The target is the alpha subunit of bacterial protocatechuate 3,4-dioxygenase.

Target sequence: MVMILTPAQTCGPLFGFAMTPPGITQTVAEDDPSAVVIEGTVLDGQGDHVGYGAFLEFWSREQACRVRTLEGRFRAVVRKPEPVTLPDGNRLAPHLSIFLFTRGLAGPLATKVYFPDEEQANGSDAILRQVPEARRSLLIAQLTDVERHLRYDIRLQGERESVFFSID

Starting binder sequence: GKLTLSVSESDFSGYSSSVTVELDTDSDDPDENYRKFKFENGSLATASYEDGVFYVRIMFPSGVFVFITIEDDEVRTRVQH

Modelled complex:
Amino acid sequence: MVMILTPAQTCGPLFGFAMTPPGITQTVAEDDPSAVVIEGTVLDGQGDHVGYGAFLEFWSREQACRVRTLEGRFRAVVRKPEPVTLPDGNRLAPHLSIFLFTRGLAGPLATKVYFPDEEQANGSDAILRQVPEARRSLLIAQLTDVERHLRYDIRLQGERESVFFSID
Amino acid sequence: GKLTLSVSESDFSGYSSSVTVELDTDSDDPDENYRKFKFENGSLATASYEDGVFYVRIMFPSGVFVFITIEDDEVRTRVQH
């Protein structure tokens, strides 16, 4: 499979697609019964919030949600994705890919968030099985005392550093 | 500025499609400098502009991500499987 990406300066013929309207960063309205709120803080190695601006993108096959941090804090309103069956037959539990973009970095940090109400699926997830067992829980959001609200902190360094995946 | 994104499948299909997105590079409003769009092959993509850098992210139906940054006419591409 070869993928070719063409920047605007190398323009080719243009086609219209079904496109998401400009300026929309949320996938689902917060009052939608299927909406899940994921809140968290981007933390440095001392447990303090990062002071510089950053943004995050939460991705599944059918959604992309972009949020900015304020004092390291973020709040994303997402739809819980469906599980995925890979071509080799392995399954992925419901999860979102998260890309964190910070000041001056050439590329993002990549992590993932899994859902706490999916214990069986998480236990057999093909990606989580590649993560050392002691660190798998770092990829699972935590329940809060508010229905359909989850907590997921992203720690850049330290003992509880988040699990990051390579980008080549 | 305008970005034209082309997605093609190699090997026997010959399928190719492209989308042009327009970003307001003079605006400080992040919502004016962010676009989300979908290719007919099911890939989902975003494009944004911040501080002189264009960022493009594409997720293919396979789950593969492609990241493109364009700064000072330099294009860098990174892939996550």
């Amino acid at each position: 499979m070869v993928m070719i990406l063409t920047p605007a300066q190398t323009c080719g013929p243009l086609f219209g697609f079904a496109m998401t309207p400009p300026g929309i960063t949320q996938t689902v309205a917060e009052d939608d019964p299927s909406a899940v709120v994921i809140e968290g803080t981007v933390l440095d190695g001392q447990g303090d919030h990062v002071g510089y601006g950053a943004f995050l993108e939460f991705w599944s096959r059918e959604q992309a949600c972009r949020v900015r941090t304020l004092e390291g804090r973020f709040r994303a309103v997402v739809r819980k994705p469906e599980p995925v069956t890979l071509p080799d037959g392995n399954r992925l539990a419901p999860h979102l890919s998260i890309f964190l973009f910070t000041r001056g970095l050439a590329g993002p940090l990549a992590t993932k968030v899994y859902f706490p109400d999916e214990e069986q699926a998480n236990g057999s997830d093909a990606i989580l099985r590649q993560v050392p067992e002691a660190r798998r829980s770092l990829l699972i959001a935590q329940l809060t005392d508010v229905e359909r609200h989850l907590r997921y902190d992203i720690r850049l360094q330290g003992e509880r550093e988040s699990v990051f995946f390579s980008i080549d | 500025g305008k970005l034209t994104l082309s997605v093609s499948e190699s090997d026997f299909s010959g399928y190719s499609s492209s989308v042009t997105v327009e970003l307001d590079t003079d605006s400080d409003d992040p919502d004016e400098n962010y676009r989300k769009f979908k290719f007919e092959n099911g890939s989902l993509a975003t494009a944004s502009y911040e501080d002189g850098v264009f960022y493009v992210r594409i997720m293919f139906p396979s789950g593969v991500f492609v990241f493109i940054t364009i700064e000072d006419d330099e294009v860098r591409t990174r892939v996550q499987h």

All structures and changes in binding described here are computed, not measured.

## Mutant 1

In Lys36Leu + Thr77Val, binder Lys36 originally contacts target Thr20 and hydrogen-bonds to the Ala64 backbone, while Thr77 has no stable partner. The short version: likely better binding, so this mutant becomes the parent sequence.

The binder repositions, with Leu36 against target Ile24 and Val77 grazing Asp168. The new hydrophobic contact may outweigh the lost hydrogen bonds, though neither swap is tested alone.

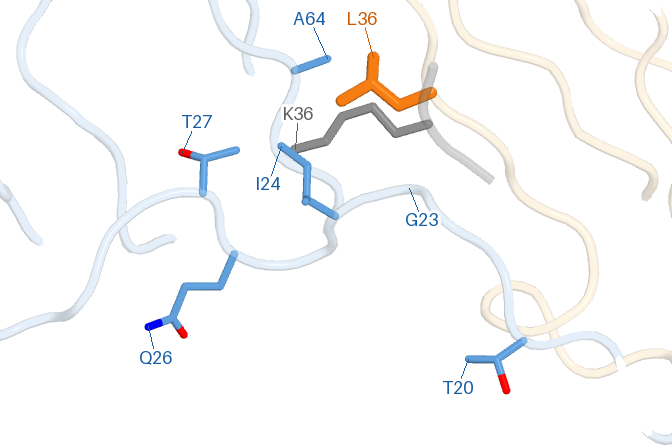
Lys36Leu near target Thr20, Ile24 and Ala64, with the old side chain gray, the new one orange and target residues blue. In every panel, a dashed line is a polar contact in that particular model; the text goes by what most predictions agree on, which may be fewer bonds.

## Mutant 2

Lys38Glu + Gln80His replaces a lysine with no consistent target contact and a glutamine resting on target Ile167. The predicted binding verdict is strongly unfavorable, and the parent sequence stays.

No reliable pose emerges, so contacts cannot show whether the charge reversal or the imidazole ring is responsible.

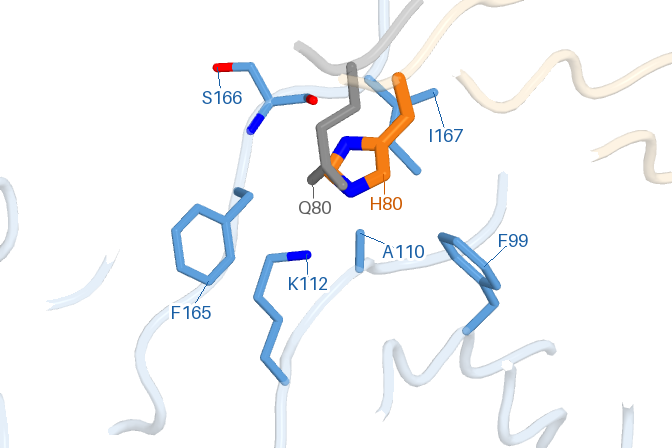
Gln80His beside target Phe99, Phe165 and Ile167.

## Mutant 3

Ile70Val + Val79Leu alters two strand residues: Ile70 has no regular partner, and Val79 forms a backbone hydrogen bond with target Asp168. The computed verdict is neutral, and neither swap is kept.

Despite a shifted pose, Leu79 retains that bond and also reaches target Met1, while Val70 stays unengaged. A main-chain bond plausibly tolerates such a conservative change.

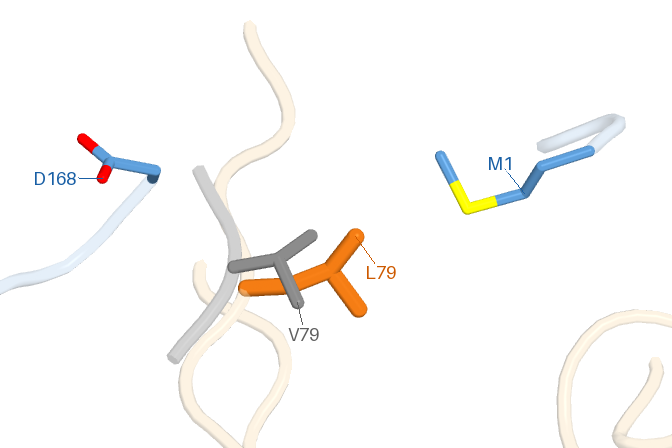
Val79Leu with target Met1 and Asp168.

## Mutant 4

Val7Leu + Gln80Lys changes a strand valine without lasting target contact and the glutamine on target Ile167. With both in place, predicted binding is weaker than for the parent sequence, which is retained.

The binder moves, Leu7 brushes target residues 3 to 5, and Lys80 meets Phe165 and Ile167. A charge on this nonpolar patch may cost more than the added contacts return.

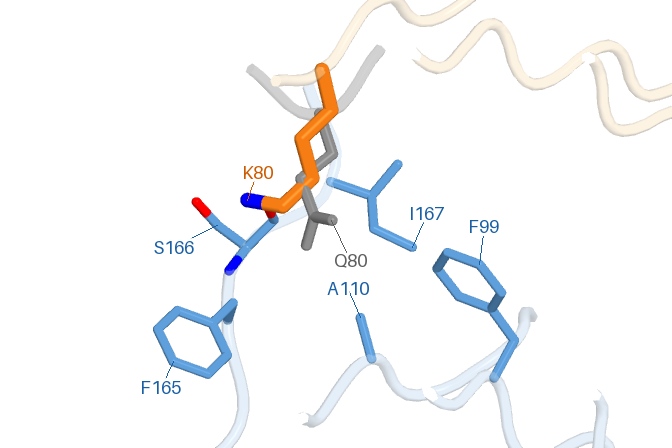
Gln80Lys near target Phe165 and Ile167.

## Mutant 5

In Glu32Asp + Arg57Ser, loop residue Glu32 has no steady partner. Binder Arg57 lies against target Trp59 and Phe101 and forms a salt bridge with target Glu57, but sits near positively charged Arg66. In short, binding is likely much better, and both swaps carry forward.

Ser57 hydrogen-bonds to target Glu57 and touches Trp59, while Asp32 remains unengaged. In the adjusted pose, binder Thr46 also bonds to Glu57, and binder Tyr55 meets target Phe55 and Phe101. Removing bulk and charge repulsion probably lets the sheet seat better, although Asp32 may contribute.

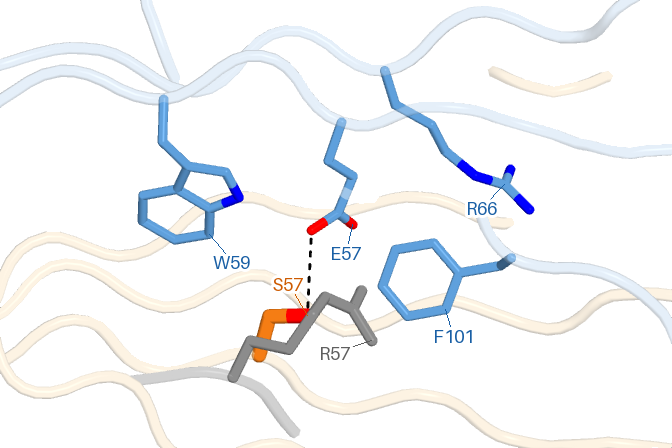
Arg57Ser among target Glu57, Trp59, Arg66 and Phe101.

## Mutant 6

Glu22Thr changes a strand residue with no persistent target contact. The modelled effect on binding is favorable, making this the parent sequence.

Thr22 is equally unengaged, but the pose shifts: binder Asp31 gains a salt bridge to target Arg68, Tyr34 meets target Thr25 as Leu36 leaves it, and Arg35 meets target Pro22. The benefit appears indirect, perhaps reflecting threonine's preference for strands.

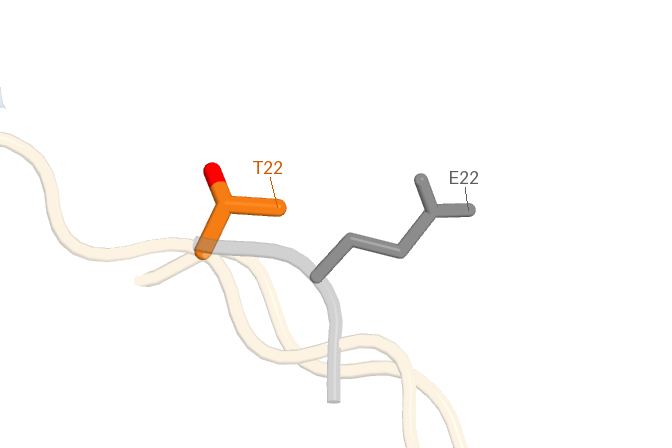
Glu22Thr, with the old binder laid onto the new pose and no target residue near enough to draw.

## Mutant 7

Phe37Leu + Phe39Tyr alters two rings facing a target loop, where Phe37 touches Gly16 and Phe39 covers Leu14, Phe15 and Gly16. The prediction is a gain, and both swaps are adopted.

Tyr39 keeps the same partners, and Leu37 lightly contacts target residues 16 to 19. Binder Glu40 gains target Pro13, and Arg76 gains target Ala106. One ring with a smaller neighbor may fit this loop better than two rings.

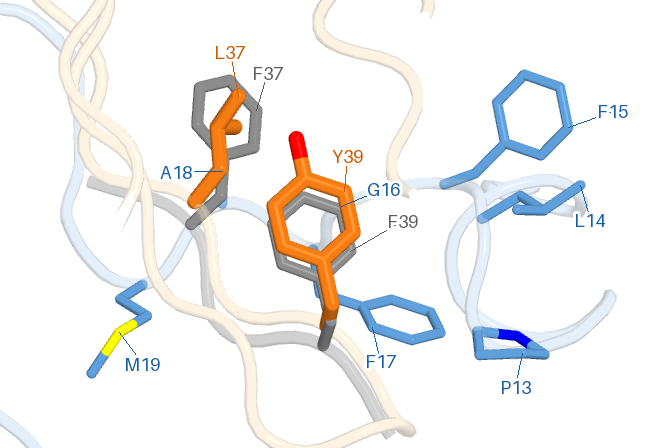
Phe37Leu + Phe39Tyr along the target loop from Pro13 to Met19.

## Mutant 8

Gly63Glu + Gln80Leu replaces a glycine grazing target Arg61 and the glutamine on target Ile167. Binding is expected to be far weaker than for the parent sequence, so both are dropped.

Glu63 forms a salt bridge with Arg61, and Leu80 contacts target Phe99 and Ile167. However, binder Leu36 loses target Met19 and Phe65 loses target Ser97, suggesting that the local gains disturb the wider fit.

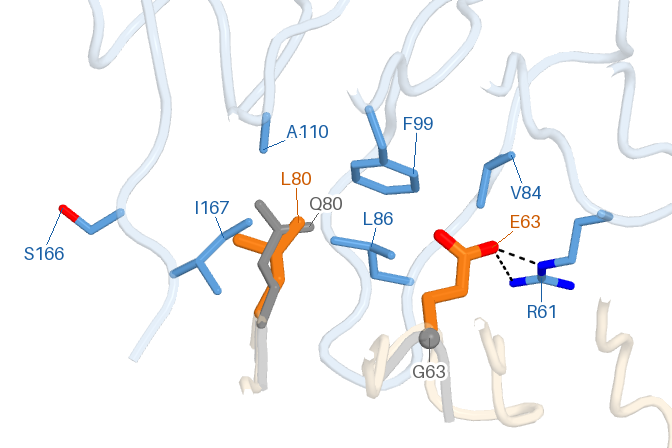
Gly63Glu + Gln80Leu with target Arg61, Phe99 and Ile167.

## Mutant 9

In Ala45Arg + Ser57Asp, Ala45 originally just reaches target Trp59, while Ser57 touches that ring and hydrogen-bonds to target Glu57. The short version: likely much worse binding, leaving the parent sequence unchanged.

The model finds no dependable pose. Asp57 would put a negative charge beside the target's glutamate, and Arg45 could crowd the interface; either might be responsible.

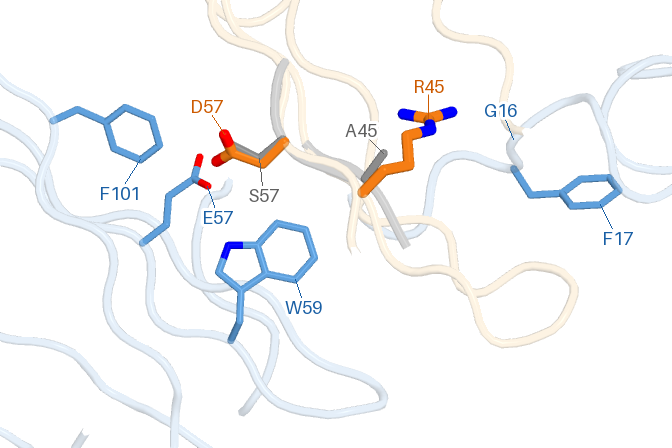
Ala45Arg + Ser57Asp laid onto the earlier pose, near target Glu57, Trp59 and Phe101.

## Mutant 10

Tyr55Leu + Phe60Leu removes two binder rings, Tyr55 against target Phe55 and Phe60 marginally touching target Arg61. The computed verdict is strongly unfavorable, and the mutant is set aside.

Leu55 contacts target Phe55 and Phe101, and Leu60 still skims Arg61. The binder shifts, however, breaking the backbone bonds from its Thr20 to target Leu14 and from Asp31 to target Gly23. The rings may help hold the sheet in position.

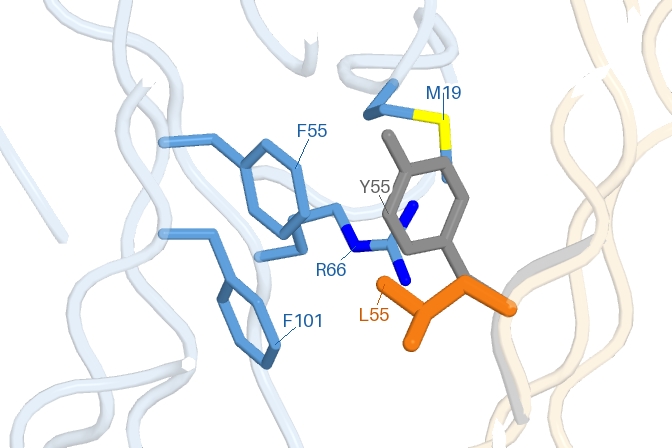
Tyr55Leu near target Phe55 and Phe101, with the old binder laid onto the new pose.

## Mutant 11

In Leu36Met + Tyr39Gln, Leu36 starts against target Met19, sharing a backbone hydrogen bond with it, and Tyr39 covers target residues 14 to 16. The prediction is a large loss, and neither swap is kept.

Met36 moves to target Thr25 and Ala64, Gln39 finds no stable partner, and the Thr20 and Asp31 backbone bonds break. Glutamine probably cannot replace a ring on this hydrophobic loop, though methionine may share the cost.

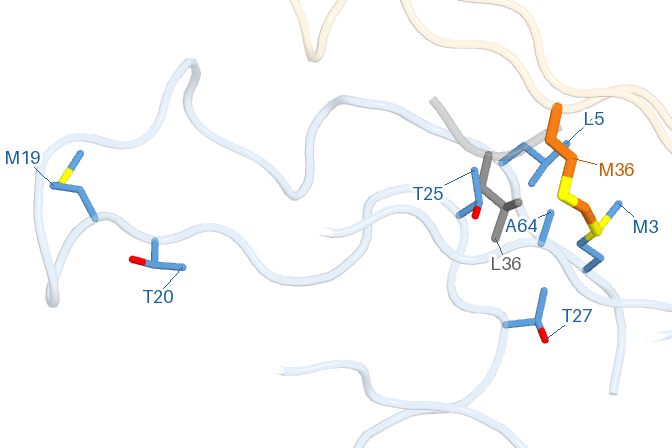
Leu36Met with target Met19, Thr25 and Ala64.

## Mutant 12

Tyr34Met + Thr46Tyr changes a tyrosine lying on target Thr25 and Arg66, and a threonine that touches target Trp59 and hydrogen-bonds to Glu57. With these swaps, modelled binding is weaker than for the parent sequence, which stands.

Met34 only grazes target Arg68, while Tyr46 contacts Trp59 and Arg66 without bonding to Glu57. The same two backbone bonds disappear as the binder moves, possibly because position 46 has little room for a ring.

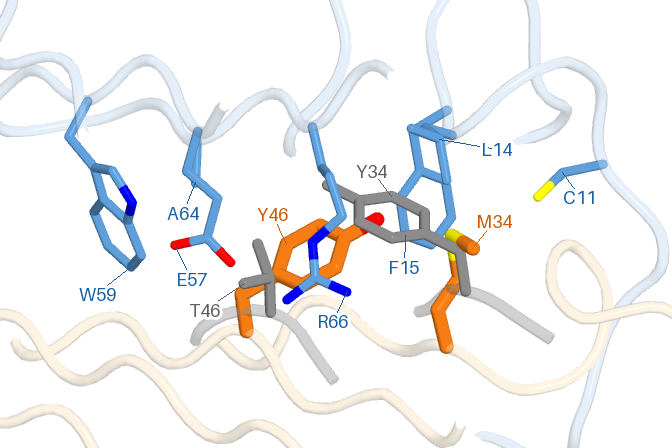
Tyr34Met + Thr46Tyr near target Glu57, Trp59 and Arg66.

## Mutant 13

Gly63Glu now appears alone, replacing the glycine at the edge of target Arg61. In brief, binding is likely worse, and the glycine stays.

The salt bridge to Arg61 forms again, but the pose shifts and the Thr20 and Asp31 backbone bonds are lost. Glycine may permit a backbone shape that glutamate strains. The larger predicted loss in mutant 8 suggests that Gln80Leu adds its own penalty there.

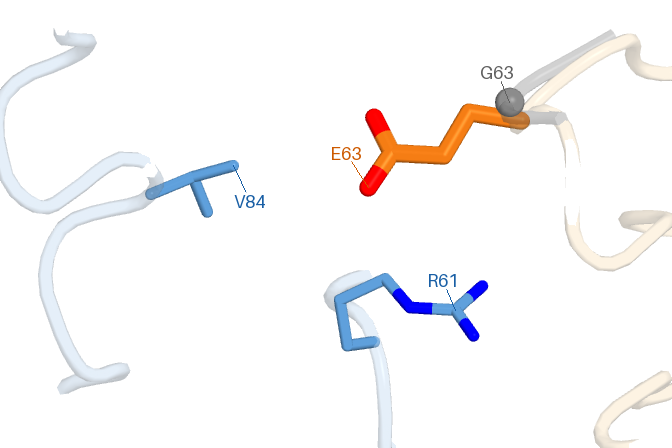
Gly63Glu with target Arg61 and Val84.

## Mutant 14

Lys38Gln changes a residue that, in the current pose, contacts target Met19 and forms a backbone hydrogen bond with Phe17. The predicted binding verdict is neutral, so the parent sequence keeps lysine.

Gln38 preserves both interactions, suggesting that a positive charge is dispensable here. Whether a negative charge is tolerated remains open, since mutant 2 also alters position 80.

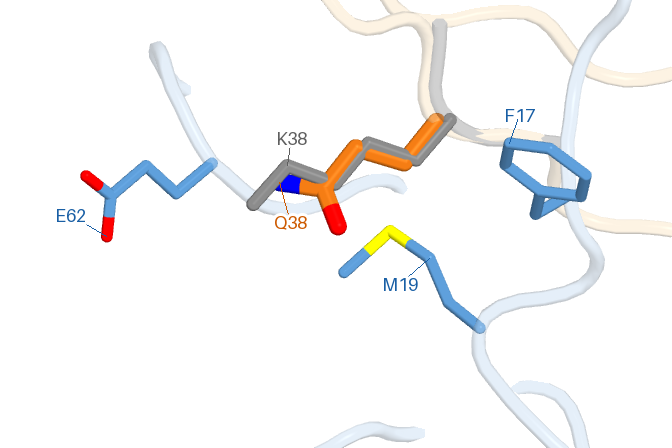
Lys38Gln beside target Phe17, Met19 and Glu62.

## Mutant 15

In Glu50Asp + Ser57Val, Glu50 originally pairs with target Arg68, while Ser57 bonds to target Glu57 and touches Trp59. The computed result is a loss, and both swaps are discarded.

Asp50 keeps the salt bridge. Val57 contacts target Trp59, Phe99 and Phe101 but cannot bond to Glu57, and the shifted binder again loses the Thr20 and Asp31 backbone bonds. The serine hydroxyl seems more useful than extra hydrophobic contact, though the shorter Asp50 may also matter.

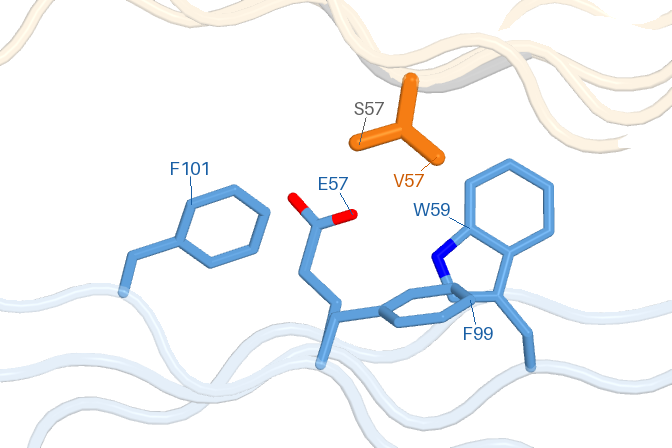
Ser57Val among target Glu57, Trp59, Phe99 and Phe101, with the old binder laid onto the new pose.

## Mutant 16

Met59Tyr + Phe67Tyr alters binder Met59, which lies along target Trp59, Ser60 and Arg61, and Phe67, which sits among target Phe99, Phe101, Pro108 and Ile167. Predicted binding is far weaker than for the parent sequence, so neither swap carries forward.

Tyr59 keeps the same partners, but Tyr67 loses Phe99 and Ile167, and binder Arg76 leaves target Ala106. A hydroxyl probably suits this nonpolar pocket poorly, although the bulk of Tyr59 cannot be excluded.

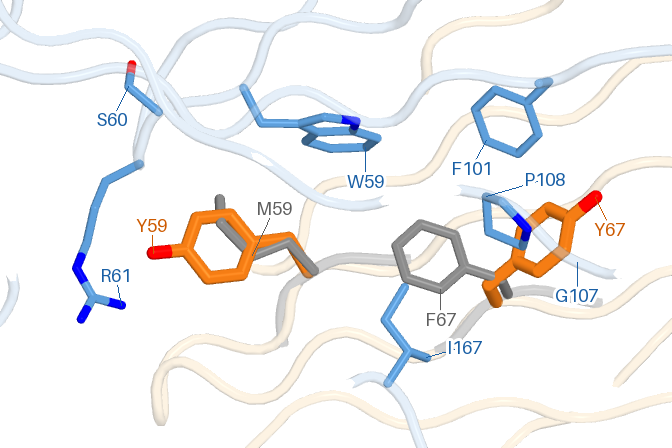
Met59Tyr + Phe67Tyr with target Trp59, Arg61, Phe101, Pro108 and Ile167.

## Mutant 17

Asp31Gly replaces a loop residue with a salt bridge to target Arg68 and a backbone hydrogen bond to Gly23. The short version: likely worse binding, and the parent sequence is retained.

Gly31 loses both and merely brushes target Pro22, while the backbone bonds of binder Thr20 and Leu36 also break. The aspartate appears to anchor a loop that glycine leaves more flexible.

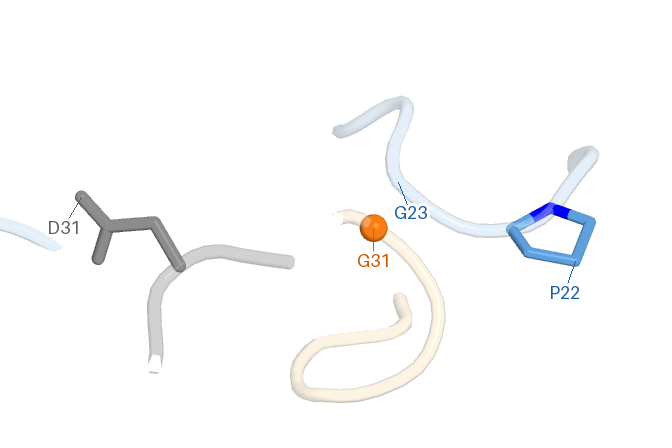
Asp31Gly near target Pro22 and Gly23, with the old binder laid onto the new pose.

## What the target favors

The best design overall is mutant 7, carrying Glu22Thr, Glu32Asp, Lys36Leu, Phe37Leu, Phe39Tyr, Arg57Ser and Thr77Val. It has a confidently modelled interface and is predicted to bind far better than the starting binder.

Final binder sequence: GKLTLSVSESDFSGYSSSVTVTLDTDSDDPDDNYRLLKYENGSLATASYEDGVFYVSIMFPSGVFVFITIEDDEVRVRVQH

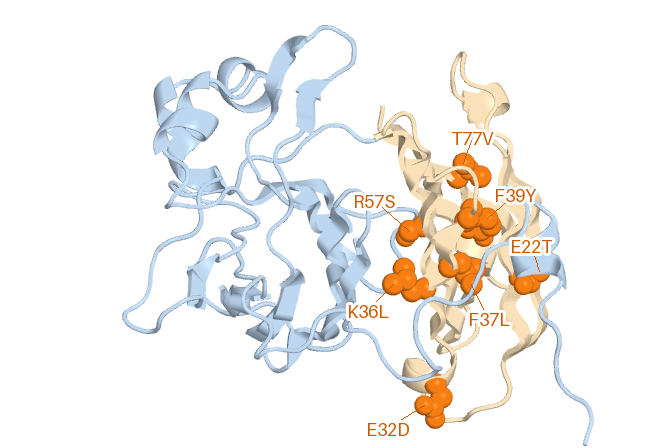
The final complex, with the target pale blue, the binder pale orange and side chains that differ from the start as orange spheres.

The predictions favor small, uncharged hydroxyl residues at binder positions 46 and 57, bonding to target Glu57 beside Trp59. Around them, binder Tyr55, Met59, Phe65 and Phe67 cover the target's aromatic face of Phe55, Trp59, Phe99 and Phe101. Acidic side chains at binder positions 31, 50 and 71 pair with target Arg68 and Arg103.

Along the target loop from Leu14 to Gly23, the favored designs have a ring at binder position 39, leucines at 36 and 37, and backbone hydrogen bonds from positions 20, 31, 36 and 38. Conservative swaps at 38, 70 and 79 appear tolerated.

The clearest changes to avoid, each tested alone, are Asp31Gly and Gly63Glu. Paired swaps also argue, less directly, against charge or a purely hydrophobic side chain at 57, bulk at 46, a hydroxyl at 67, losing the rings at 34, 39 or 55, and replacing Gln80. Above all, the predictions disfavor gaining a local contact at the expense of the backbone bonds along the target loop.